Mutating a minibinder against a Bacteroidales thioredoxin family protein

A cysteine in a loop, the first of the closely spaced pair typical of thioredoxins, is the most distinctive residue of this site. The target was a thioredoxin family protein from a Bacteroidales bacterium, and the binder was a helical miniprotein of 71 residues. All structures and outcomes here were predicted by a model, and none was measured in an experiment.

Target sequence: MEIKVLGTGCSSCKALYATVEKVIKELNIDAVLTKEEDLEKIMSYNVMSLPALVIDGKVVAKGRIAESEIKNLLTVKK

Starting binder: DDALDEIDDDDDEEIAAAKRFARQIYRFVRRNRGNPEAVRMAKALFRDFARDYANNPKGRRIIEILRRLLQ

In silico complex, binder last:
Amino acid sequence: MEIKVLGTGCSSCKALYATVEKVIKELNIDAVLTKEEDLEKIMSYNVMSLPALVIDGKVVAKGRIAESEIKNLLTVKK
Amino acid sequence: DDALDEIDDDDDEEIAAAKRFARQIYRFVRRNRGNPEAVRMAKALFRDFARDYANNPKGRRIIEILRRLLQ
């Protein structure tokens, strides 16, 4: 499972990254978590708002995302 | 050319990141002037970025400078 946080390095983006990292650790999910801050690459995902959460190349959420939503997105979902 | 460099970002990595993002938007819009959809997408991200920094005076300066550069 590859998880990528699209963002500008702002506090909202850092918060999403931290929450995702927390959920991965708590649920023992085998995932690679990375950040993407390059605008050209971010634009390739066709997102119109940041931060955004990408799982296995698919944008699954945008903007402010609750921890419970992140847990739901990271568990068994595909 | 680099009006964004005049903005003091010492001790504030959020401002440094904001300046870097603003440069990327500027370059993207300039390189894609002939593609209105690409420009529209970049401006939507600019508007979202502006909302995140509305309460930071240095962030608001970055927004103003970028707005002028994009006209």
């Amino acid at each position: 499972m590859e998880i990528k946080v699209l963002g500008t390095g702002c506090s909202s983006c850092k918060a999403l990254y931290a929450t995702v990292e927390k959920v991965i650790k708590e649920l023992n999910i085998d995932a690679v978590l990375t950040k993407e801050e390059d605008l050209e690459k971010i634009m390739s995902y066709n997102v119109m708002s940041l931060p955004a959460l990408v799982i296995d190349g698919k944008v699954v959420a945008k903007g402010r995302i609750a921890e419970s939503e992140i847990k739901n997105l990271l568990t068994v979902k595909k | 050319d680099d009006a964004l460099d005049e903005i003091d970002d010492d001790d504030d990595e959020e401002i440094a990141a904001a300046k870097r993002f603003a440069r990327q938007i500027y370059r993207f819009v300039r390189r894609n002037r002939g593609n209105p959809e690409a420009v529209r997408m970049a401006k939507a991200l600019f508007r979202d970025f502006a909302r995140d920094y509305a309460n930071n005076p240095k962030g608001r300066r970055i927004i103003e400078i970028l707005r002028r550069l994009l006209q």

Each round was built on the best design so far, called the reference, and compared with it. Mutations were carried forward only where a new reference is announced. Mutated positions always belong to the binder, and target residues are marked as such.

Round 1 changed E to Q at position 13 and R to Y at position 20, both in helix 1. E13 had grazed target K14, while R20 had no lasting contact. The ranking hardly moved. Q13 still grazed the lysine and Y20 just reached target E37, suggesting that neither original charge mattered much.

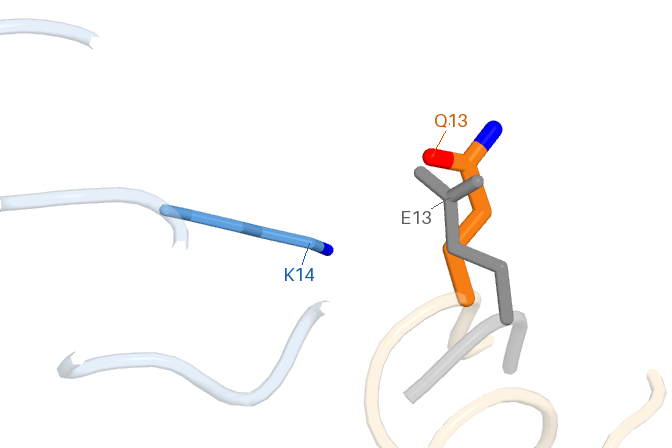
E to Q at position 13 beside target K14, with the old side chain gray, the new one orange and target residues blue. Only one of the repeated predictions is pictured each time, with dashes for its possible hydrogen bonds; some don't hold up in repeat predictions, and the text doesn't count them.

Round 2 paired M to R at position 41, in helix 2, with P to R at position 57, in helix 3. M41 had rested against target M43, N46 and M48, and P57 lay outside the interface. The pair was predicted to be tolerated. R41 kept the same partners, probably because arginine's long hydrocarbon stem can stand in for methionine, and R57 found none.

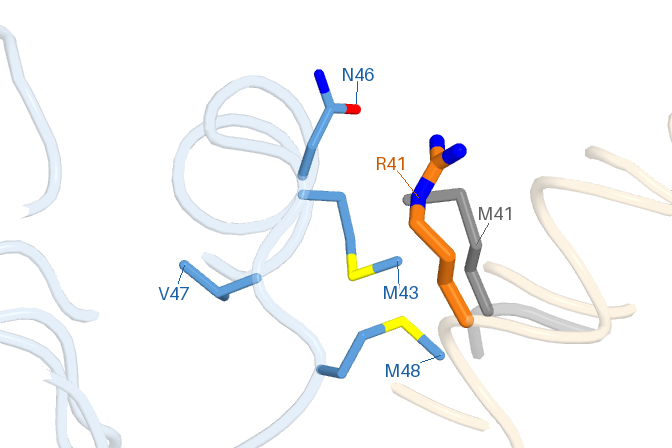
M to R at position 41, with target M43, N46, V47 and M48.

In round 3, R to W at position 20 came with A to Y at position 42. The arginine had been free of the target, and A42, in helix 2, had brushed target M43. This design ranked lower. It could not be placed on the target with confidence, so there were no contacts to interpret. Crowding by the added rings is only a guess.

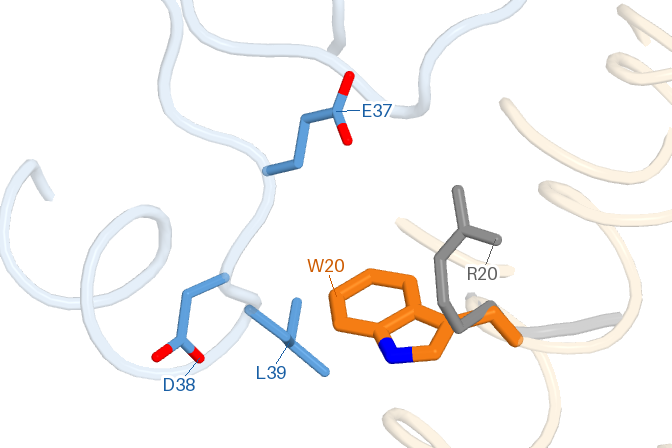
R to W at position 20, overlaid on the reference pose near target E37, D38 and L39.

Round 4 made E to D at position 14, in helix 1, and A to M at position 38, in helix 2. E14 had hydrogen bonded to the backbone of target S11, and A38 had just reached target M43. The predicted effect was neutral. The shorter acid preserved the bond, while M38 gained no real packing despite its length.

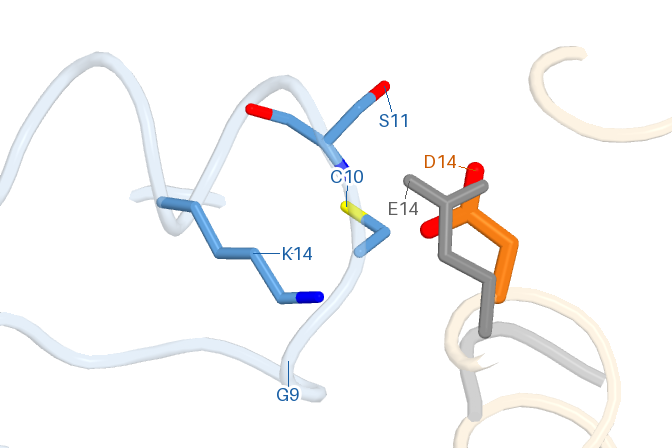
E to D at position 14, with target G9, C10, S11 and K14.

Round 5 combined E to Q at position 13 with A to V at position 42, where the old residues had skimmed target K14 and M43, respectively. The modelled interface was about as good as before. Q13 stayed marginal. V42 settled against target M43, but binder L45 lost that same partner, so one hydrophobic contact may simply have replaced another.

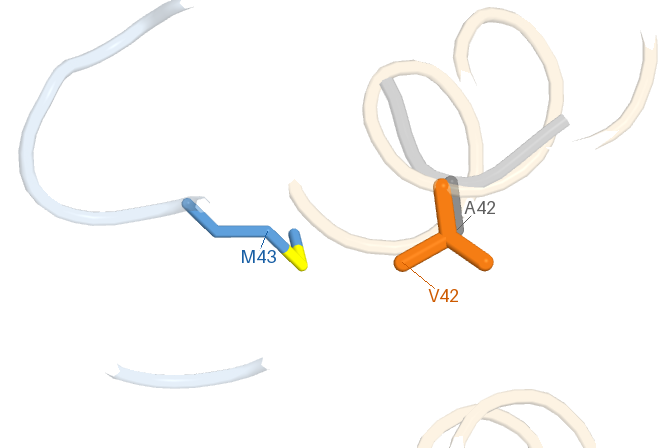
A to V at position 42, beside target M43.

Round 6 introduced E to Y at position 13 and F to A at position 28. E13 had lightly touched target K14, whereas F28, further along helix 1, had covered target L39 and M43. The variant ranked level with the reference. A28 only grazed that patch and binder L45 lost target M43, but Y13 lay against target K14, binder A42 met target M43, and binder E14 added a hydrogen bond to target S11. Either these gains compensated or the ring was dispensable.

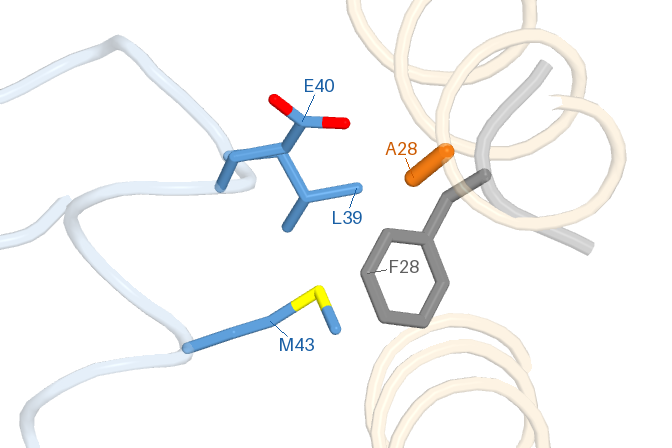
F to A at position 28, with target L39, E40 and M43.

Round 7 altered helix 2, with A to V at position 44 and D to T at position 52. A44 had sat against target M48, and D52 had faint contact with target C10 and S12. By the score, little changed. V44 kept target M48 as binder M41 lost it, and T52 had no steady partner. The extra methyl groups apparently just redistributed the packing.

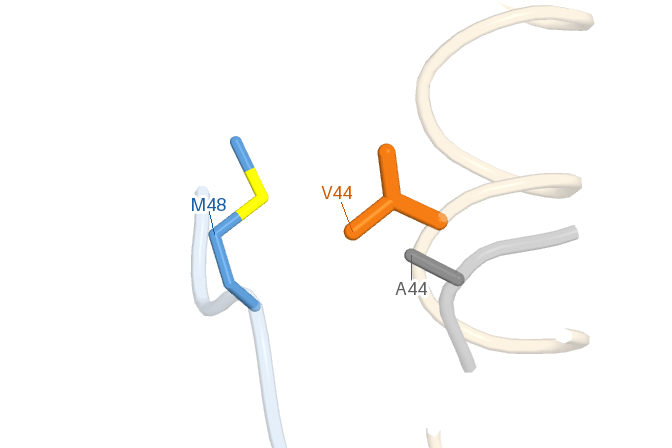
A to V at position 44, beside target M48.

Round 8 brought M to Q at position 41 and D to S at position 48, both in helix 2. M41 had contacted target M43, N46 and M48, while D48 had leaned on target S49 and hydrogen bonded to the backbone of target L50. The modelled interface improved, and this became the reference.

Q41 hydrogen bonded to the backbone of target M43 and V47 while still touching both methionines, and S48 kept the aspartate's contacts. Nearby, binder L45 traded target M43 for V47, and binder D52 came against target C10. An amide suits exposed backbone groups, and serine should cost less to bury than a charged aspartate. Either could explain the gain, since neither mutation was tried alone.

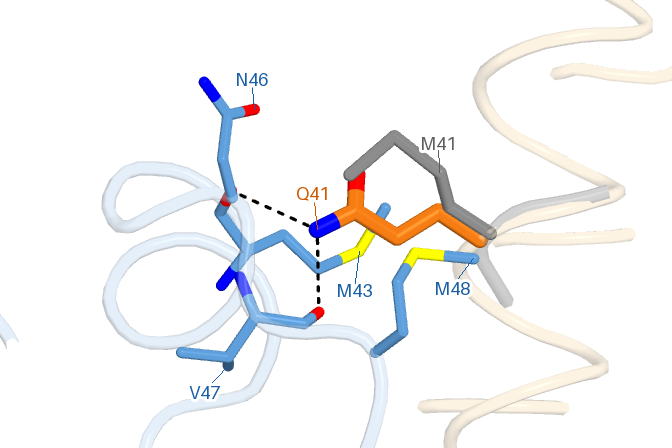
M to Q at position 41, with target M43, N46, V47 and M48.

Round 9 tried I to V at position 7, a loop residue off the interface, and D to Q at position 52. By now D52 touched target C10 and hydrogen bonded to target S12. The result was essentially a tie. V7 remained uninvolved, while Q52 kept the cysteine contact and bonded instead to target T8 and the backbone of target L50, seemingly an even exchange of polar partners.

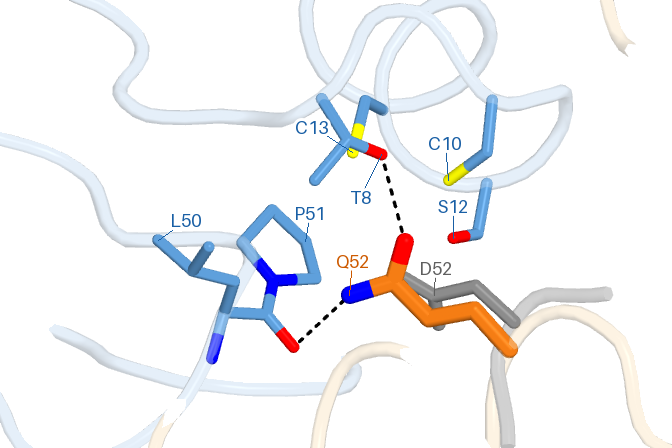
D to Q at position 52, with target T8, C10, S12 and L50.

Round 10 changed A to Q at position 17 and R to V at position 20, in helix 1. A17 had fitted against target G9, and R20 had no regular partner. These mutations were predicted to be tolerated. Q17 only skimmed target T8 and G9, and V20 stayed clear, so the small alanine contact did not appear essential.

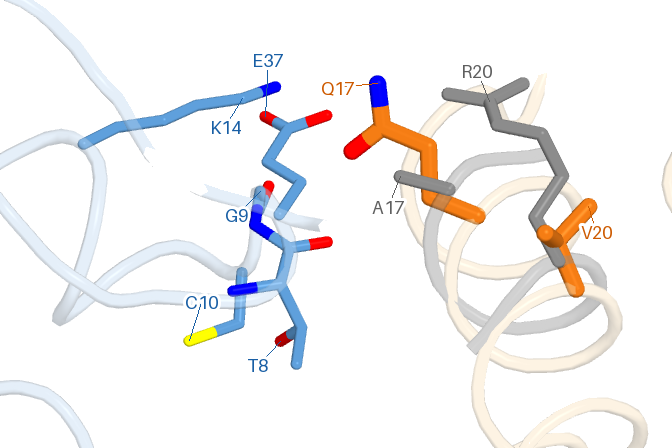
A to Q at position 17 and R to V at position 20, with target T8, G9 and E37.

Round 11 made S to L at position 48 and D to I at position 52. S48 had touched target S49 and bonded to the backbone of target L50, while D52 had engaged target C10 and S12. The predicted effect was negative. L48 spread over target M48, S49 and L50, and I52 touched target C10, but neither side chain could hydrogen bond. Binder Q41 also lost its bond to target M43, and binder F21 lost target L50. The added hydrophobic surface probably failed to repay these losses, though the blame cannot be divided.

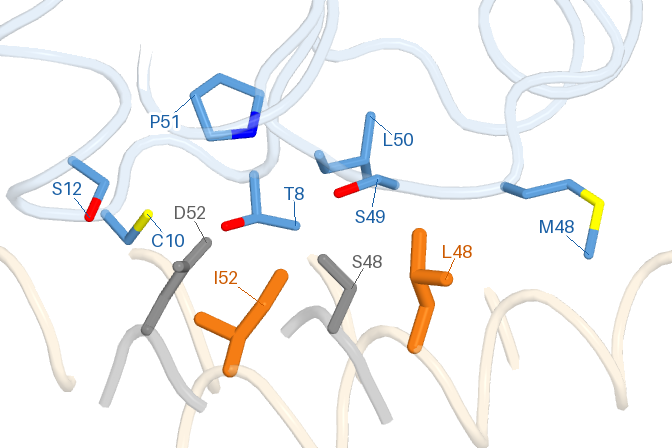
S to L at position 48 and D to I at position 52, with target C10, S12, M48, S49 and L50.

Round 12 joined Q to R at position 41 with Y to K at position 53, also in helix 2. Q41 had bonded to the backbone of target M43 and V47, and Y53 had rested on target C10. The design ranked alongside the reference. R41 retained the methionine packing and the bond to target M43, K53 bonded to the backbone of target G9, and binder D52 gained bonds to target S11. Arginine had now roughly matched both methionine and glutamine, which cautions against crediting round 8 to glutamine alone.

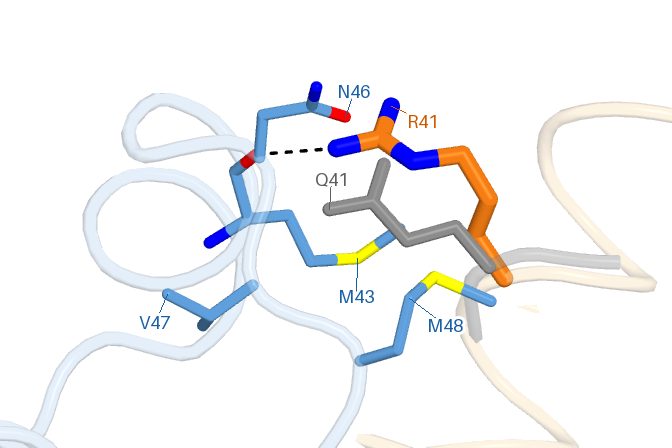
Q to R at position 41, with target M43, N46, V47 and M48.

In round 13 the mutations were E to N at position 14 and A to N at position 38. E14 had touched target S11 and bonded to its backbone, and A38 had grazed target M43. The modelled interface neither improved nor deteriorated appreciably. N38 remained peripheral, and N14 gave up the bond for glancing contacts around target S11, implying that this bond contributed little.

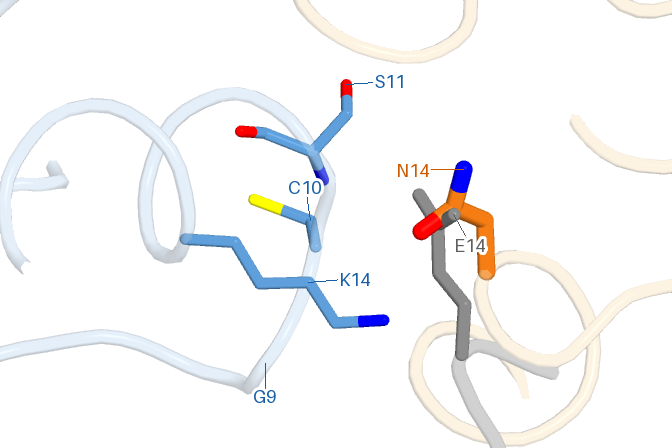
E to N at position 14, with target G9, C10, S11 and K14.

Round 14 introduced F to M at position 49 and D to M at position 52, in helix 2. F49 had pressed on target T8, while D52 had touched target C10 and bonded to target S12. The pair was predicted to be advantageous and gave a new reference.

M49 only brushed target T8, but M52 reached across target T8, C10, C13 and L50. Binder F21 also gained target I42, and binder S48 closed against target L50. Long, flexible methionine plausibly fits the nonpolar surface around the cysteines better than polar glutamine or the shorter, branched threonine and isoleucine. The contacts point to M52, although removing the neighboring ring may have helped.

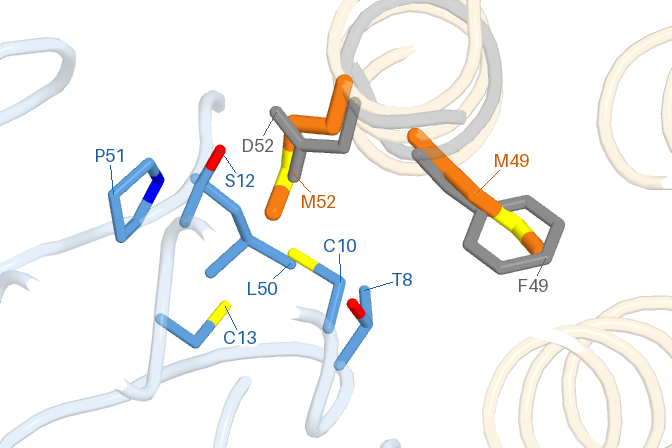
D to M at position 52 and F to M at position 49, with target T8, C10, C13 and L50.

Round 15 combined E to N at position 14 with Q to F at position 24, in helix 1. E14 had contacted target C10 and bonded to target S11, and Q24 had lain against target L39 and bonded to its backbone. The variant was inferior by the score. N14 kept a backbone bond to target S11. F24 covered target L39, E40 and M43 without a hydrogen bond, while binder F21 lost target I42 and L50, and binder A17 lost target G9. Since N14 had been tolerated on an earlier reference, the ring is the likelier cause, perhaps by shifting helix 1.

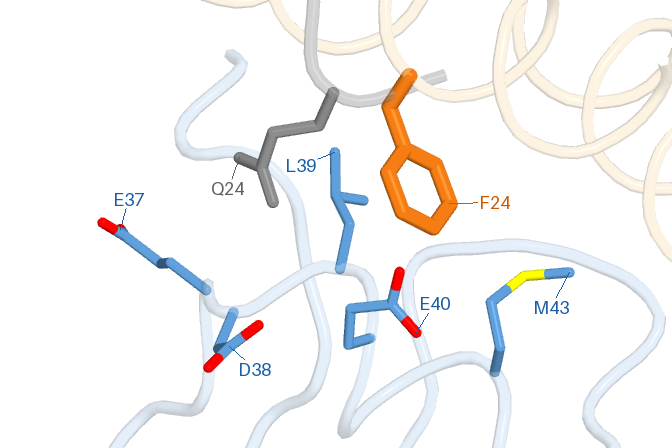
Q to F at position 24, with target L39, E40 and M43.

Round 16 changed D to S at position 1, in the opening loop, and Y to H at position 26, in helix 1. Neither old residue had made sustained contact with the target. This design ranked far higher and became the reference. S1 and H26 made no sustained contact either, so the contacts do not explain the gain. An effect on the binder's own fold is possible but unproven.

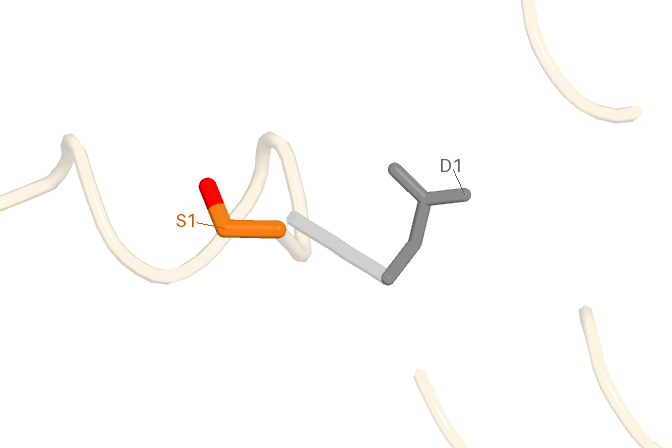
D to S at position 1, with the earlier binder overlaid on the new pose and no target residue near enough to draw.

Round 17 made R to A at position 40 and L to N at position 45, in helix 2. R40 had just reached target M48, whereas L45 had nestled against target V47, M48, S49 and L50. The modelled interface deteriorated sharply. A40 had no partner. N45 touched target L39 and bonded to the backbone of target V47, while binder Q41 lost its own bond there. Replacing a central hydrophobic side chain with a polar one probably did most of the damage, though it was not tested separately.

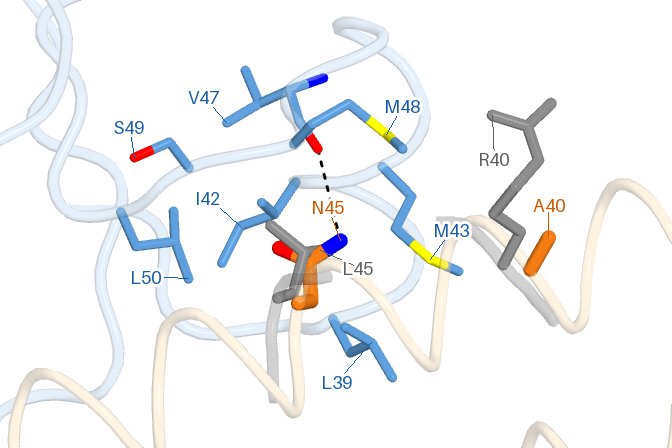
L to N at position 45 and R to A at position 40, with target L39, V47, M48, S49 and L50.

Round 18 paired D to G at position 10, a loop residue without a target partner, with Y to F at position 53, which had rested on target C10. The predicted effect was negligible. G10 stayed out of contact and F53 lay against target T8 and C10, suggesting that the tyrosine hydroxyl was unnecessary.

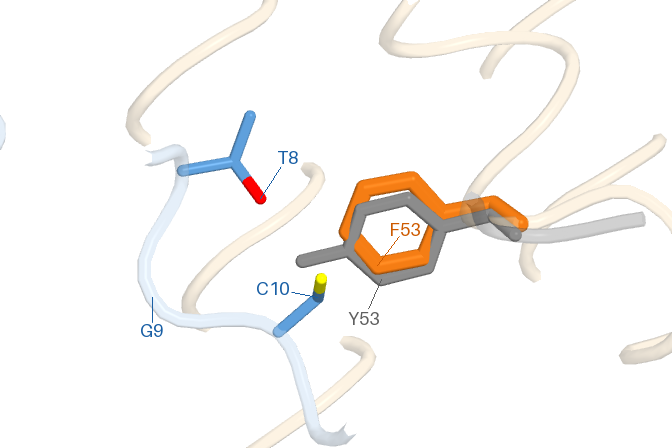
Y to F at position 53, with target T8, G9 and C10.

The best design overall came from round 16. It carried S1, H26, Q41, S48, M49 and M52, ranked far above the starting binder, and had a confidently predicted interface.

Final binder: SDALDEIDDDDDEEIAAAKRFARQIHRFVRRNRGNPEAVRQAKALFRSMARMYANNPKGRRIIEILRRLLQ

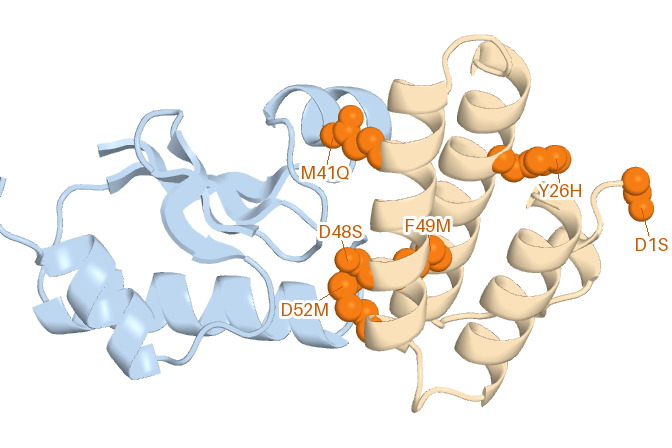
The final complex, with the target pale blue, the binder pale orange and side chains that differ from the start as orange spheres.

For this target, the predictions favor a hydrophobic center bordered by hydrogen bonds to the target backbone. In that center, binder F21 lay against target T8, L39, I42 and L50, and binder I25 against target L39, though neither was varied. Leucine is favored at position 45, facing the target loop from V47 to L50, and methionine at position 52, beside target C10, together with methionine at 49. At the border, the predictions favor glutamine at 24, a long polar side chain such as glutamine or arginine at 41, and a small polar one such as serine at 48. Binder S1 and H26 are worth keeping together, although their predicted benefit is unexplained.

Binder positions 13, 14, 17, 28, 38, 44 and 53 accepted at least some substitution. With the caveat that every mutation came with a partner, the predictions argue against a polar residue at 45, large rings at 20 and 42 together, and hydrophobic replacements at 24 or 48 that sacrifice a hydrogen bond to the target backbone.